Biochemist: A binder has to displace water from a protein surface and repay that cost with matching shape and chemistry. How does a minibinder manage that on this nuclear transport factor 2 family protein from Pseudonocardiaceae?

Target: MMDTDEKRTAAHEAAVREIYVAFGSGDEAGFLSHIADDVHWETDWEDNWAQHADGPPHFIPIEAKSGVPTFFEIMSGYTFHDLQLVDVIPGPEKVVAQVKLDYTLPSGGRYRDEQLHLWTFGPEGTVIALRHFMDTAKLLAANRGEDTTATSR

Starting binder, which receives all substitutions: MRIPFYLGLPLRYLEKHPDDPRSRRALEVAHAQAPDLDGTEPSLDRAVRSPELRERFEEFLASQSESADPRQREIGRALLERLRARAR

Backbone model:
Amino acid sequence: MMDTDEKRTAAHEAAVREIYVAFGSGDEAGFLSHIADDVHWETDWEDNWAQHADGPPHFIPIEAKSGVPTFFEIMSGYTFHDLQLVDVIPGPEKVVAQVKLDYTLPSGGRYRDEQLHLWTFGPEGTVIALRHFMDTAKLLAANRGEDTTATSR
Amino acid sequence: MRIPFYLGLPLRYLEKHPDDPRSRRALEVAHAQAPDLDGTEPSLDRAVRSPELRERFEEFLASQSESADPRQREIGRALLERLRARAR
Repeated sequence: MMDTDEKRTAAHEAAVREIYVAFGSGDEAGFLSHIADDVHWETDWEDNWAQHADGPPHFIPIEAKSGVPTFFEIMSGYTFHDLQLVDVIPGPEKVVAQVKLDYTLPSGGRYRDEQLHLWTFGPEGTVIALRHFMDTAKLLAANRGEDTTATSR
Repeated sequence: MRIPFYLGLPLRYLEKHPDDPRSRRALEVAHAQAPDLDGTEPSLDRAVRSPELRERFEEFLASQSESADPRQREIGRALLERLRARAR
């Protein structure tokens, strides 16, 4: 018999995998079904340069599920070249997703990176917080219009 | 696991911003990178639920059915056939 922490860990891993599939397929309702009403979306950051005035628009802090469609709207204006869920490292409350991605920003800049996404689950089994961890120097350069994937010296 | 994004975010953007030229560019990028038809069925189902989205996506697929790249052409023709079949 699996204990409560093992059951939560398995359910949270499944939910995170479903979240990325819904994101890729544009299934906003399926994506939102995993999100708590009082979610803290990118709000637990201090000194994150991606949220500074020069940062890309998709790192806006969102304090409620009703604001999460804005994230979808912003991301839909990006042109994705690749998106890979490399691994999911789950725990009873937090899940880390290892994600490779490659996209062109609205600025015309190109960004290819491997990111870590930290998904935090509440007692009801829905996501209560999300944070992205990434190469902010590369992302900010791409947001200014640079092709950070070009080979040059 | 590669996440199938070919029909996902580009279709959502096309649905919300049908006259924005970036809608077409996003579809073109995704289509150029499509290795096969796997994972496209949910997005085809989404496309047929909106007559305007279906018409615009059908127009895109028709254009890809004439692509100079044989793989893109074959995938475009197969998806167009599947889209039309679902619309019946």

Structural biologist: Every structure and binding effect here is computed, not measured. The starting binder has no reliable docking position, so its contacts are unknown.

Biochemist: What do you expect from glycine 8 to proline with alanine 26 to threonine?

Structural biologist: Predicted binding stays about level. Docking remains uncertain, and the start remains the parent.

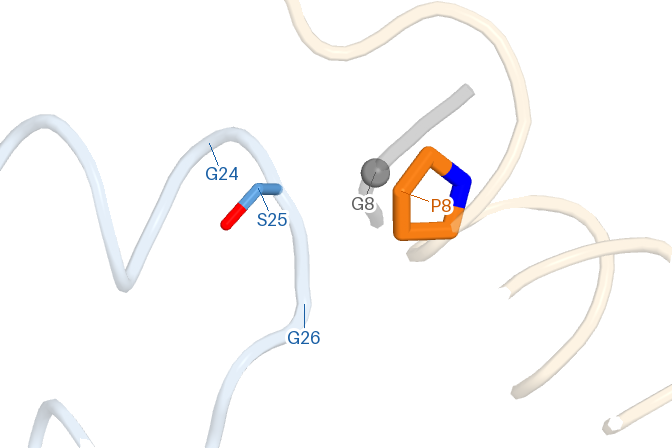
Glycine 8 to proline near target Gly24, Ser25 and Gly26, with old side chains gray, new orange and target blue. In every panel, a dashed line is a polar contact in that particular model; the text counts only contacts that most of the models share.

Biochemist: Do phenylalanine 5 to tryptophan and arginine 12 to glutamate leave binding intact?

Structural biologist: No, they impair predicted binding, with no dependable contacts to explain why.

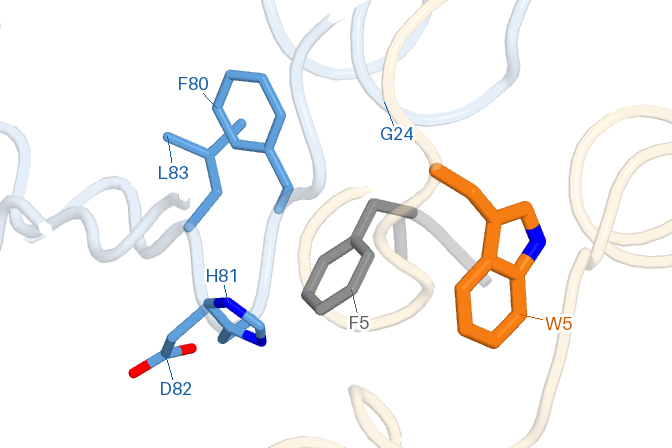
Phenylalanine 5 to tryptophan near target Gly24, Phe80 and Leu83.

Biochemist: Would you keep a variant with arginine 2 to glycine, isoleucine 3 to valine, arginine 12 to lysine and alanine 26 to leucine?

Structural biologist: Drop it; modelled binding suffers. Its placement is unresolved, as is the cause.

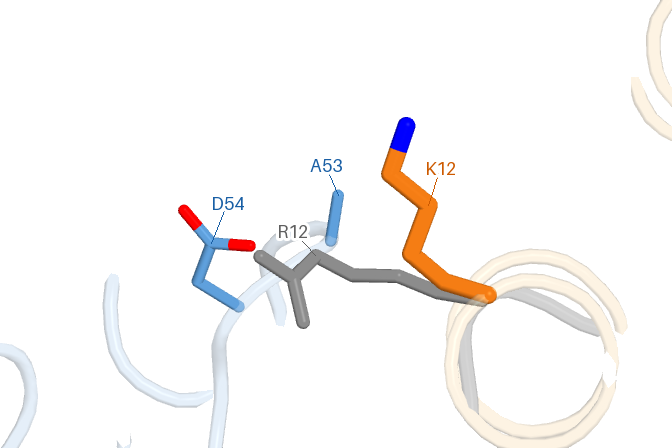
Arginine 12 to lysine near target Ala53 and Asp54, with the parent overlaid on the variant's pose.

Biochemist: Would tyrosine 6 to glutamine with serine 50 to threonine help or hurt?

Structural biologist: Help, by prediction, and this becomes the parent. A definite pose appears: binder loop residue Gln6 lies against target Gly24 and Ser25, hydrogen-bonding backbone to backbone with Gly24. Binder Thr50 makes no lasting contact. That bond doesn't require glutamine, so the credit is unclear.

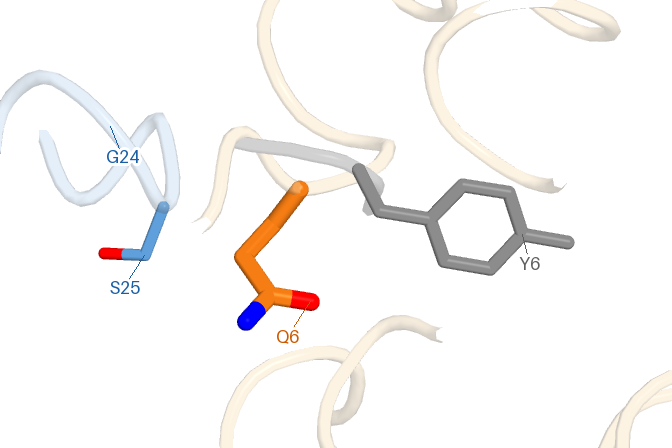
Tyrosine 6 to glutamine near target Gly24 and Ser25.

Biochemist: Are phenylalanine 5 to isoleucine and leucine 9 to glutamate neutral together?

Structural biologist: Binder Phe5 touches target Gly24 and Phe80; Leu9, in the binder's first helix, meets target Phe23, Phe72 and Ser76. The pair is predicted to be detrimental, and docking turns uncertain. Burying a carboxylate among aromatic rings is plausibly costly.

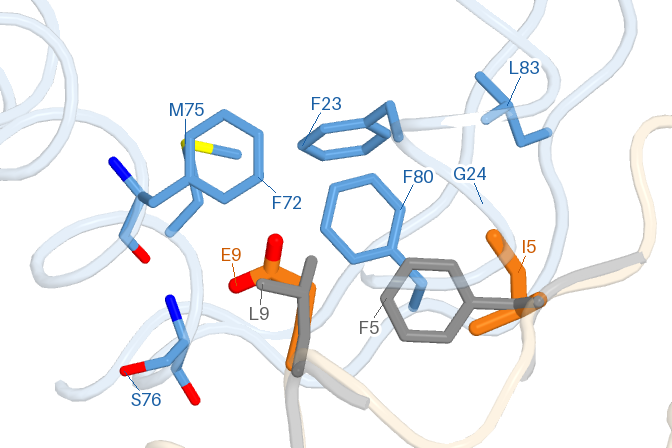
Leucine 9 to glutamate and phenylalanine 5 to isoleucine near target Phe23, Phe72 and Phe80.

Biochemist: Estimate the effect of methionine 1 to leucine.

Structural biologist: The methionine's backbone pairs with that of target Leu85. Binding is expected to hold, so the parent stays. The bond survives, presumably being indifferent to the side chain, though binder Ile3 loses target Tyr20.

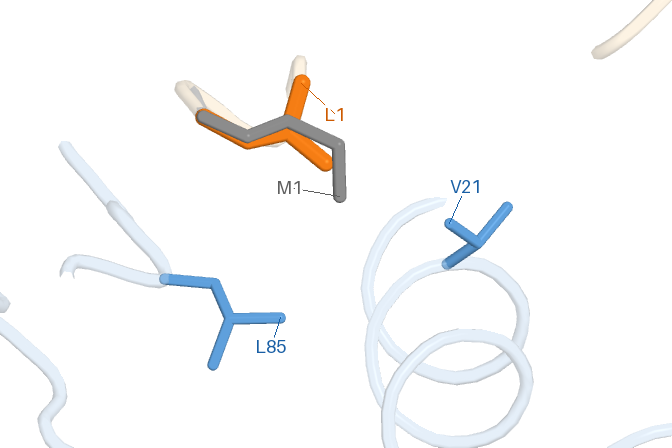
Methionine 1 to leucine near target Val21 and Leu85.

Biochemist: Does phenylalanine 5 to methionine, beside target Gly24 and Phe80, preserve binding?

Structural biologist: Yes, and predicted binding improves, giving a new parent. Methionine retains both contacts and adds target Leu83, probably because a flexible hydrophobic chain reaches where a rigid ring cannot.

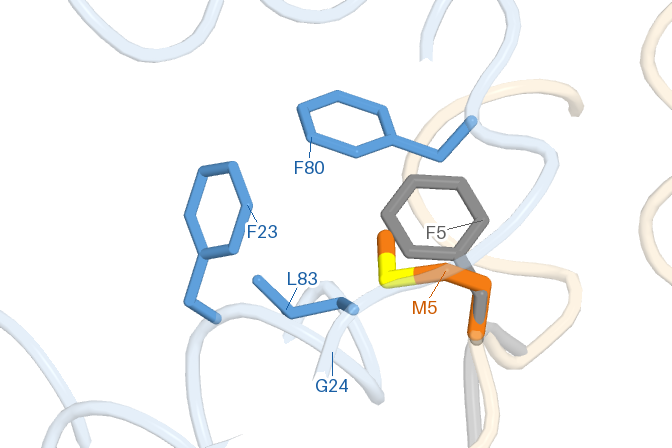
Phenylalanine 5 to methionine near target Gly24, Phe80 and Leu83.

Biochemist: Keep or drop arginine 2 to isoleucine, isoleucine 3 to methionine, tyrosine 13 to isoleucine and glutamine 33 to leucine?

Structural biologist: Binder Arg2 forms a salt bridge with target Asp82, and Ile3 nestles among target Tyr20, Val21, Leu83 and Leu85. Binder Tyr13 covers target Ser76 and Gly77, while Gln33 bonds to target Phe80's backbone. Drop it; computed binding suffers badly. No clear pose remains, perhaps partly because hydrocarbons cannot replace those polar links.

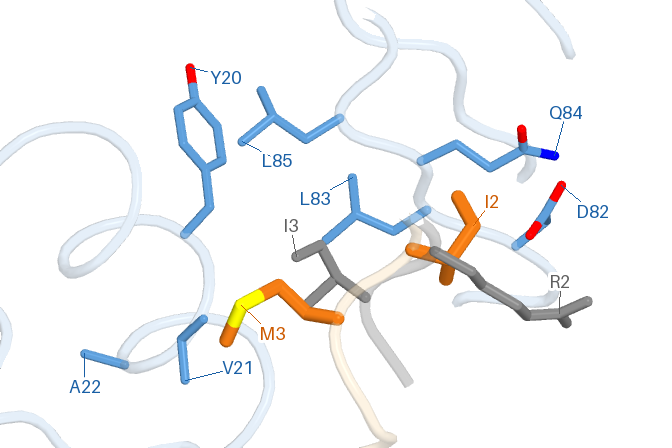
Isoleucine 3 to methionine and arginine 2 to isoleucine, overlaid on the parent's pose near target Tyr20 and Asp82.

Biochemist: Would methionine 1 to histidine, arginine 2 to lysine, isoleucine 3 to leucine and leucine 9 to phenylalanine help?

Structural biologist: The first three line the target strand from Asp82 to Leu85, and Leu9 meets the target's phenylalanines. They hurt predicted binding, leaving docking unresolved. Most conserve chemical character, so shape may matter.

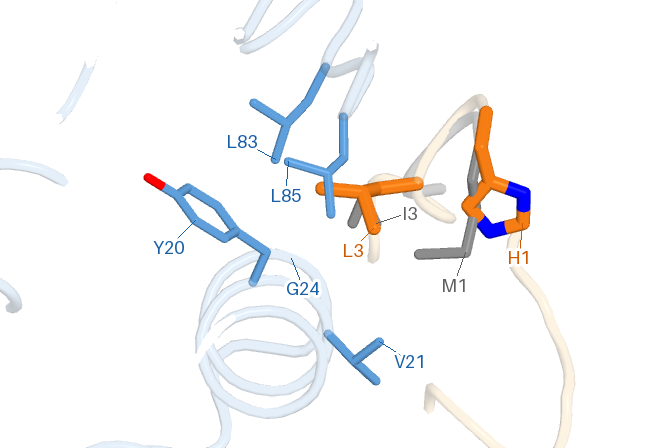
Isoleucine 3 to leucine and methionine 1 to histidine near target Tyr20, Val21 and Leu85.

Biochemist: Is tyrosine 13 to arginine, over target Ser76 and Gly77, neutral?

Structural biologist: Yes, in the model, so the parent stands. Arginine keeps those contacts and hydrogen-bonds to target Thr79 and the Gly77 backbone. These bonds may merely replace bonds to water.

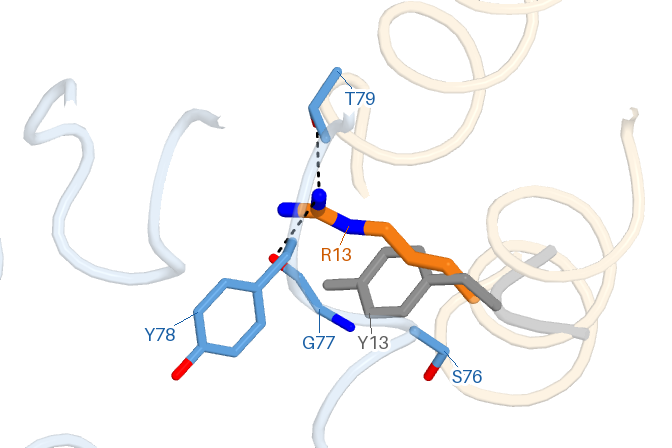
Tyrosine 13 to arginine near target Ser76, Gly77 and Thr79.

Biochemist: What is your estimate for arginine 22 to tryptophan with valine 29 to serine?

Structural biologist: In the binder's second helix, Arg22 bonds to target Pro106's backbone and Val29 rests on target Thr79 and His81. Expected binding is impaired. Tryptophan meets target Thr104, Leu105 and Pro106 and bonds to Gly77's backbone, but serine only grazes the strand. Losing valine's packing may outweigh the gains.

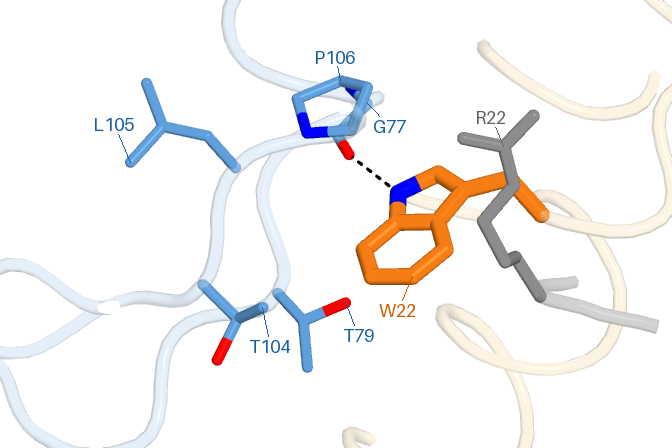
Arginine 22 to tryptophan near target Gly77, Leu105 and Pro106.

Biochemist: Does binding survive glutamine 6 to tyrosine, leucine 7 to proline, tyrosine 13 to arginine and serine 23 to alanine?

Structural biologist: Only Gln6 and Tyr13 steadily touch the target, around its Gly24 and Ser76 respectively. Predicted binding improves greatly, and all four carry forward. Of these, only Arg13 now makes steady contact, with target Ser76. Elsewhere, binder Leu9 gains target Met75, and binder His17 and Gln33 bond to target Glu73 and His81, while the bridge to target Asp82 is among the losses. Proline may stiffen the first helix's start and alanine stabilize the second helix, but neither is tested alone.

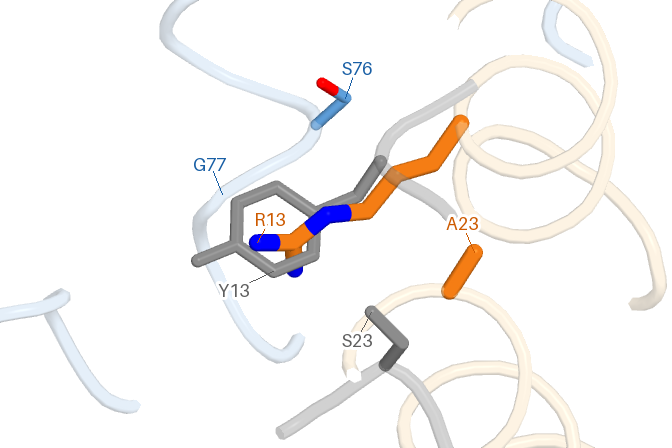
Tyrosine 13 to arginine and serine 23 to alanine, with target Ser76 and Gly77.

Biochemist: Would alanine 34 to valine, in a loop without steady target contact, help or hurt?

Structural biologist: Help, by prediction; it is the new parent. Valine makes no steady contact either, so any effect seems indirect. Binder Arg2 regains target Asp82, Met5 reaches target Phe23, and Tyr6 pairs backbones with target Gly24, although binder Leu9 and Gln33 lose target Phe72 and His81.

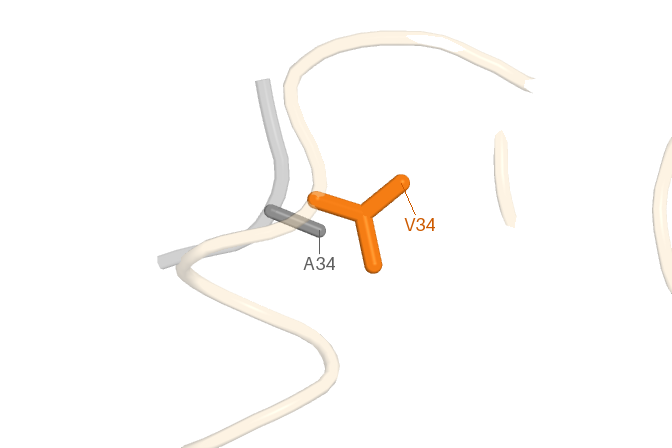
Alanine 34 to valine, with the parent overlaid on the variant's pose and no target residue nearby.

Biochemist: Is it neutral to change leucine 9, arginine 12 and arginine 13 to tyrosine, plus proline 42 to leucine?

Structural biologist: Binder Leu9 contacts target Phe23, Met75 and Phe80; Arg12 bridges target Glu28 and Glu73; Arg13 covers target Ser76 and Gly77; Pro42 touches target Ser25 and Asp27. The computed effect is severely detrimental. The tyrosines still make contact, but Leu42 disengages and binder Arg46 loses its bridge to target Glu28. Tyr12's hydrogen bond to that glutamate probably cannot replace the charge pairing.

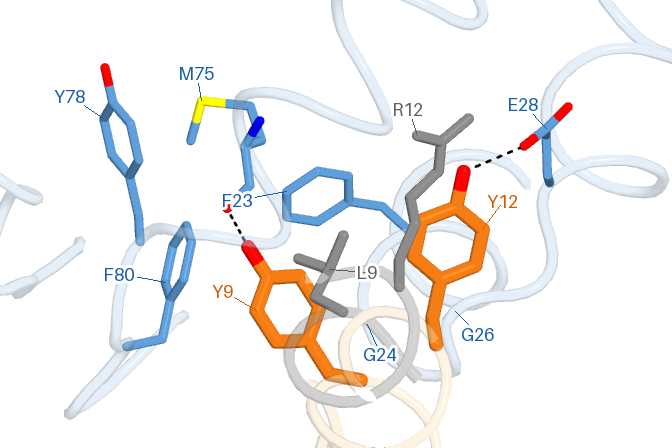
Leucine 9 and arginine 12 to tyrosine near target Phe23, Glu28 and Met75.

Biochemist: How do you rate arginine 2 to glutamate, isoleucine 3 to glutamate, glycine 8 to arginine and arginine 13 to lysine?

Structural biologist: Binder Arg2 and Ile3 hold the target strand, Gly8 brushes target Gly26, and Arg13 lies over target Ser76. Predicted binding falls sharply, with no trustworthy pose. Plausibly, one glutamate repels target Asp82 and the other resists burial.

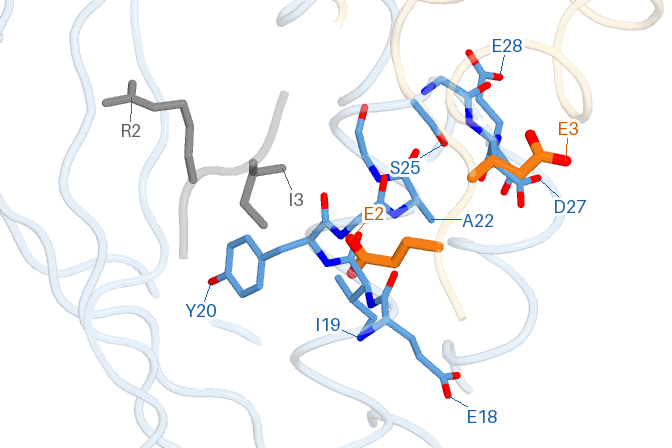
Isoleucine 3 and arginine 2 to glutamate, overlaid on the parent's pose near target Tyr20 and Val21.

Biochemist: Do isoleucine 3 to phenylalanine, in the hydrophobic patch around target Tyr20, and lysine 16 to asparagine, against target Glu73, leave binding intact?

Structural biologist: No, modelled binding weakens. The ring adds target Gly24 and asparagine bonds to Glu73, but binder Tyr6 loses its backbone bond and Leu9 loses target Phe80. The larger ring may displace its neighbors.

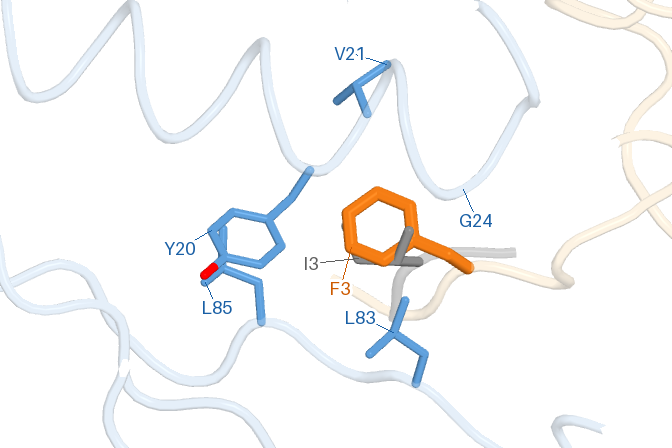
Isoleucine 3 to phenylalanine near target Tyr20, Gly24 and Leu83.

Biochemist: Would you keep methionine 1 to glutamine, arginine 2 to tyrosine, isoleucine 3 to valine and proline 42 to serine?

Structural biologist: The first three follow the target strand, and Pro42 meets target Ser25 and Asp27. Drop it; predicted binding suffers. Glutamine adds a bond to target Arg17, but tyrosine forfeits the salt bridge, valine misses target Val21 and Leu85, and serine loses Ser25. Thinner packing probably contributes.

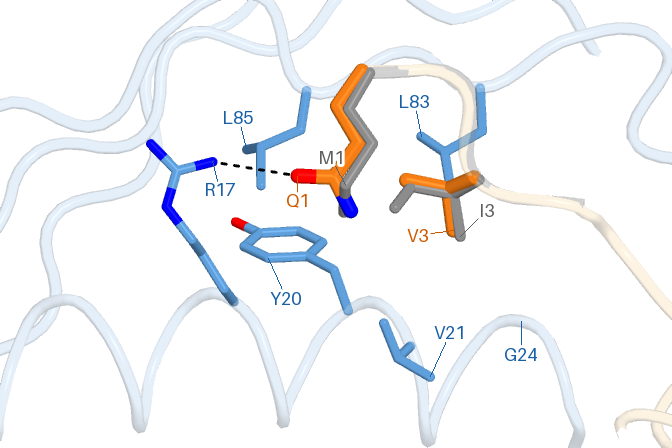
Isoleucine 3 to valine and methionine 1 to glutamine near target Arg17, Tyr20 and Leu85.

Biochemist: Would arginine 2 to tyrosine, methionine 5 to proline, arginine 13 to tyrosine and arginine 46 to alanine help or hurt?

Structural biologist: Binder Arg2 and Arg46 bridge target Asp82 and Glu28, Met5 contacts target Phe23, Phe80 and Leu83, and Arg13 covers target Ser76. They hurt predicted binding greatly, and placement becomes uncertain. Lost charges and a proline-constrained loop could both contribute.

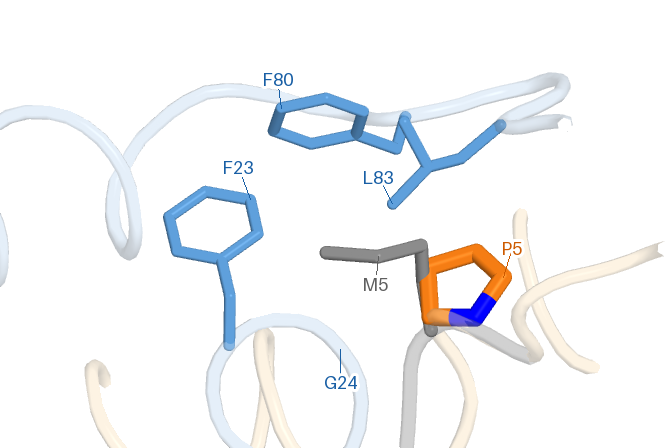
Methionine 5 to proline near target Phe23, Phe80 and Leu83.

Biochemist: Which design comes out best?

Structural biologist: The one carrying phenylalanine 5 to methionine, leucine 7 to proline, tyrosine 13 to arginine, serine 23 to alanine, alanine 34 to valine and serine 50 to threonine. Its interface is confidently modelled, and predicted binding far exceeds the start's.

Its sequence: MRIPMYPGLPLRRLEKHPDDPRARRALEVAHAQVPDLDGTEPSLDRAVRTPELRERFEEFLASQSESADPRQREIGRALLERLRARAR

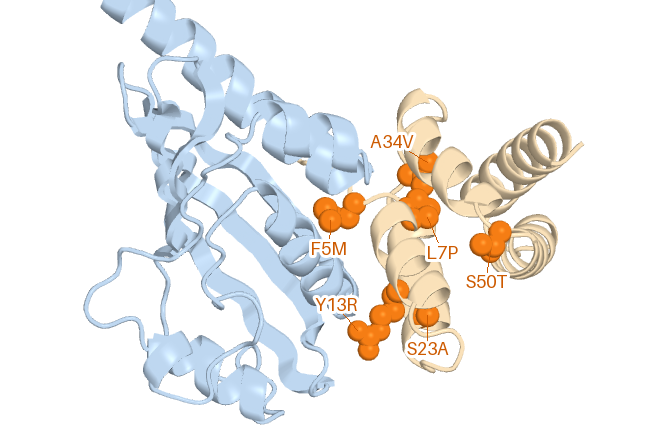
The final complex, with target pale blue, binder pale orange and substituted side chains as orange spheres.

Biochemist: So what does this target want?

Structural biologist: The predictions favor flexible or branched hydrophobic side chains at binder Ile3, Met5 and Leu9, covering target Tyr20, Phe23, Phe80 and Leu83, with backbone bonds from binder positions 1, 3 and 6. Around these, they favor binder arginines at 2, 12 and 46 facing target Asp82, Glu73 and Glu28, and compact packing from binder Val29 and Pro42. Mostly on the evidence of combined substitutions, they disfavor burying charge at 3 or 9, resizing Ile3, putting proline at 5, and removing those arginines.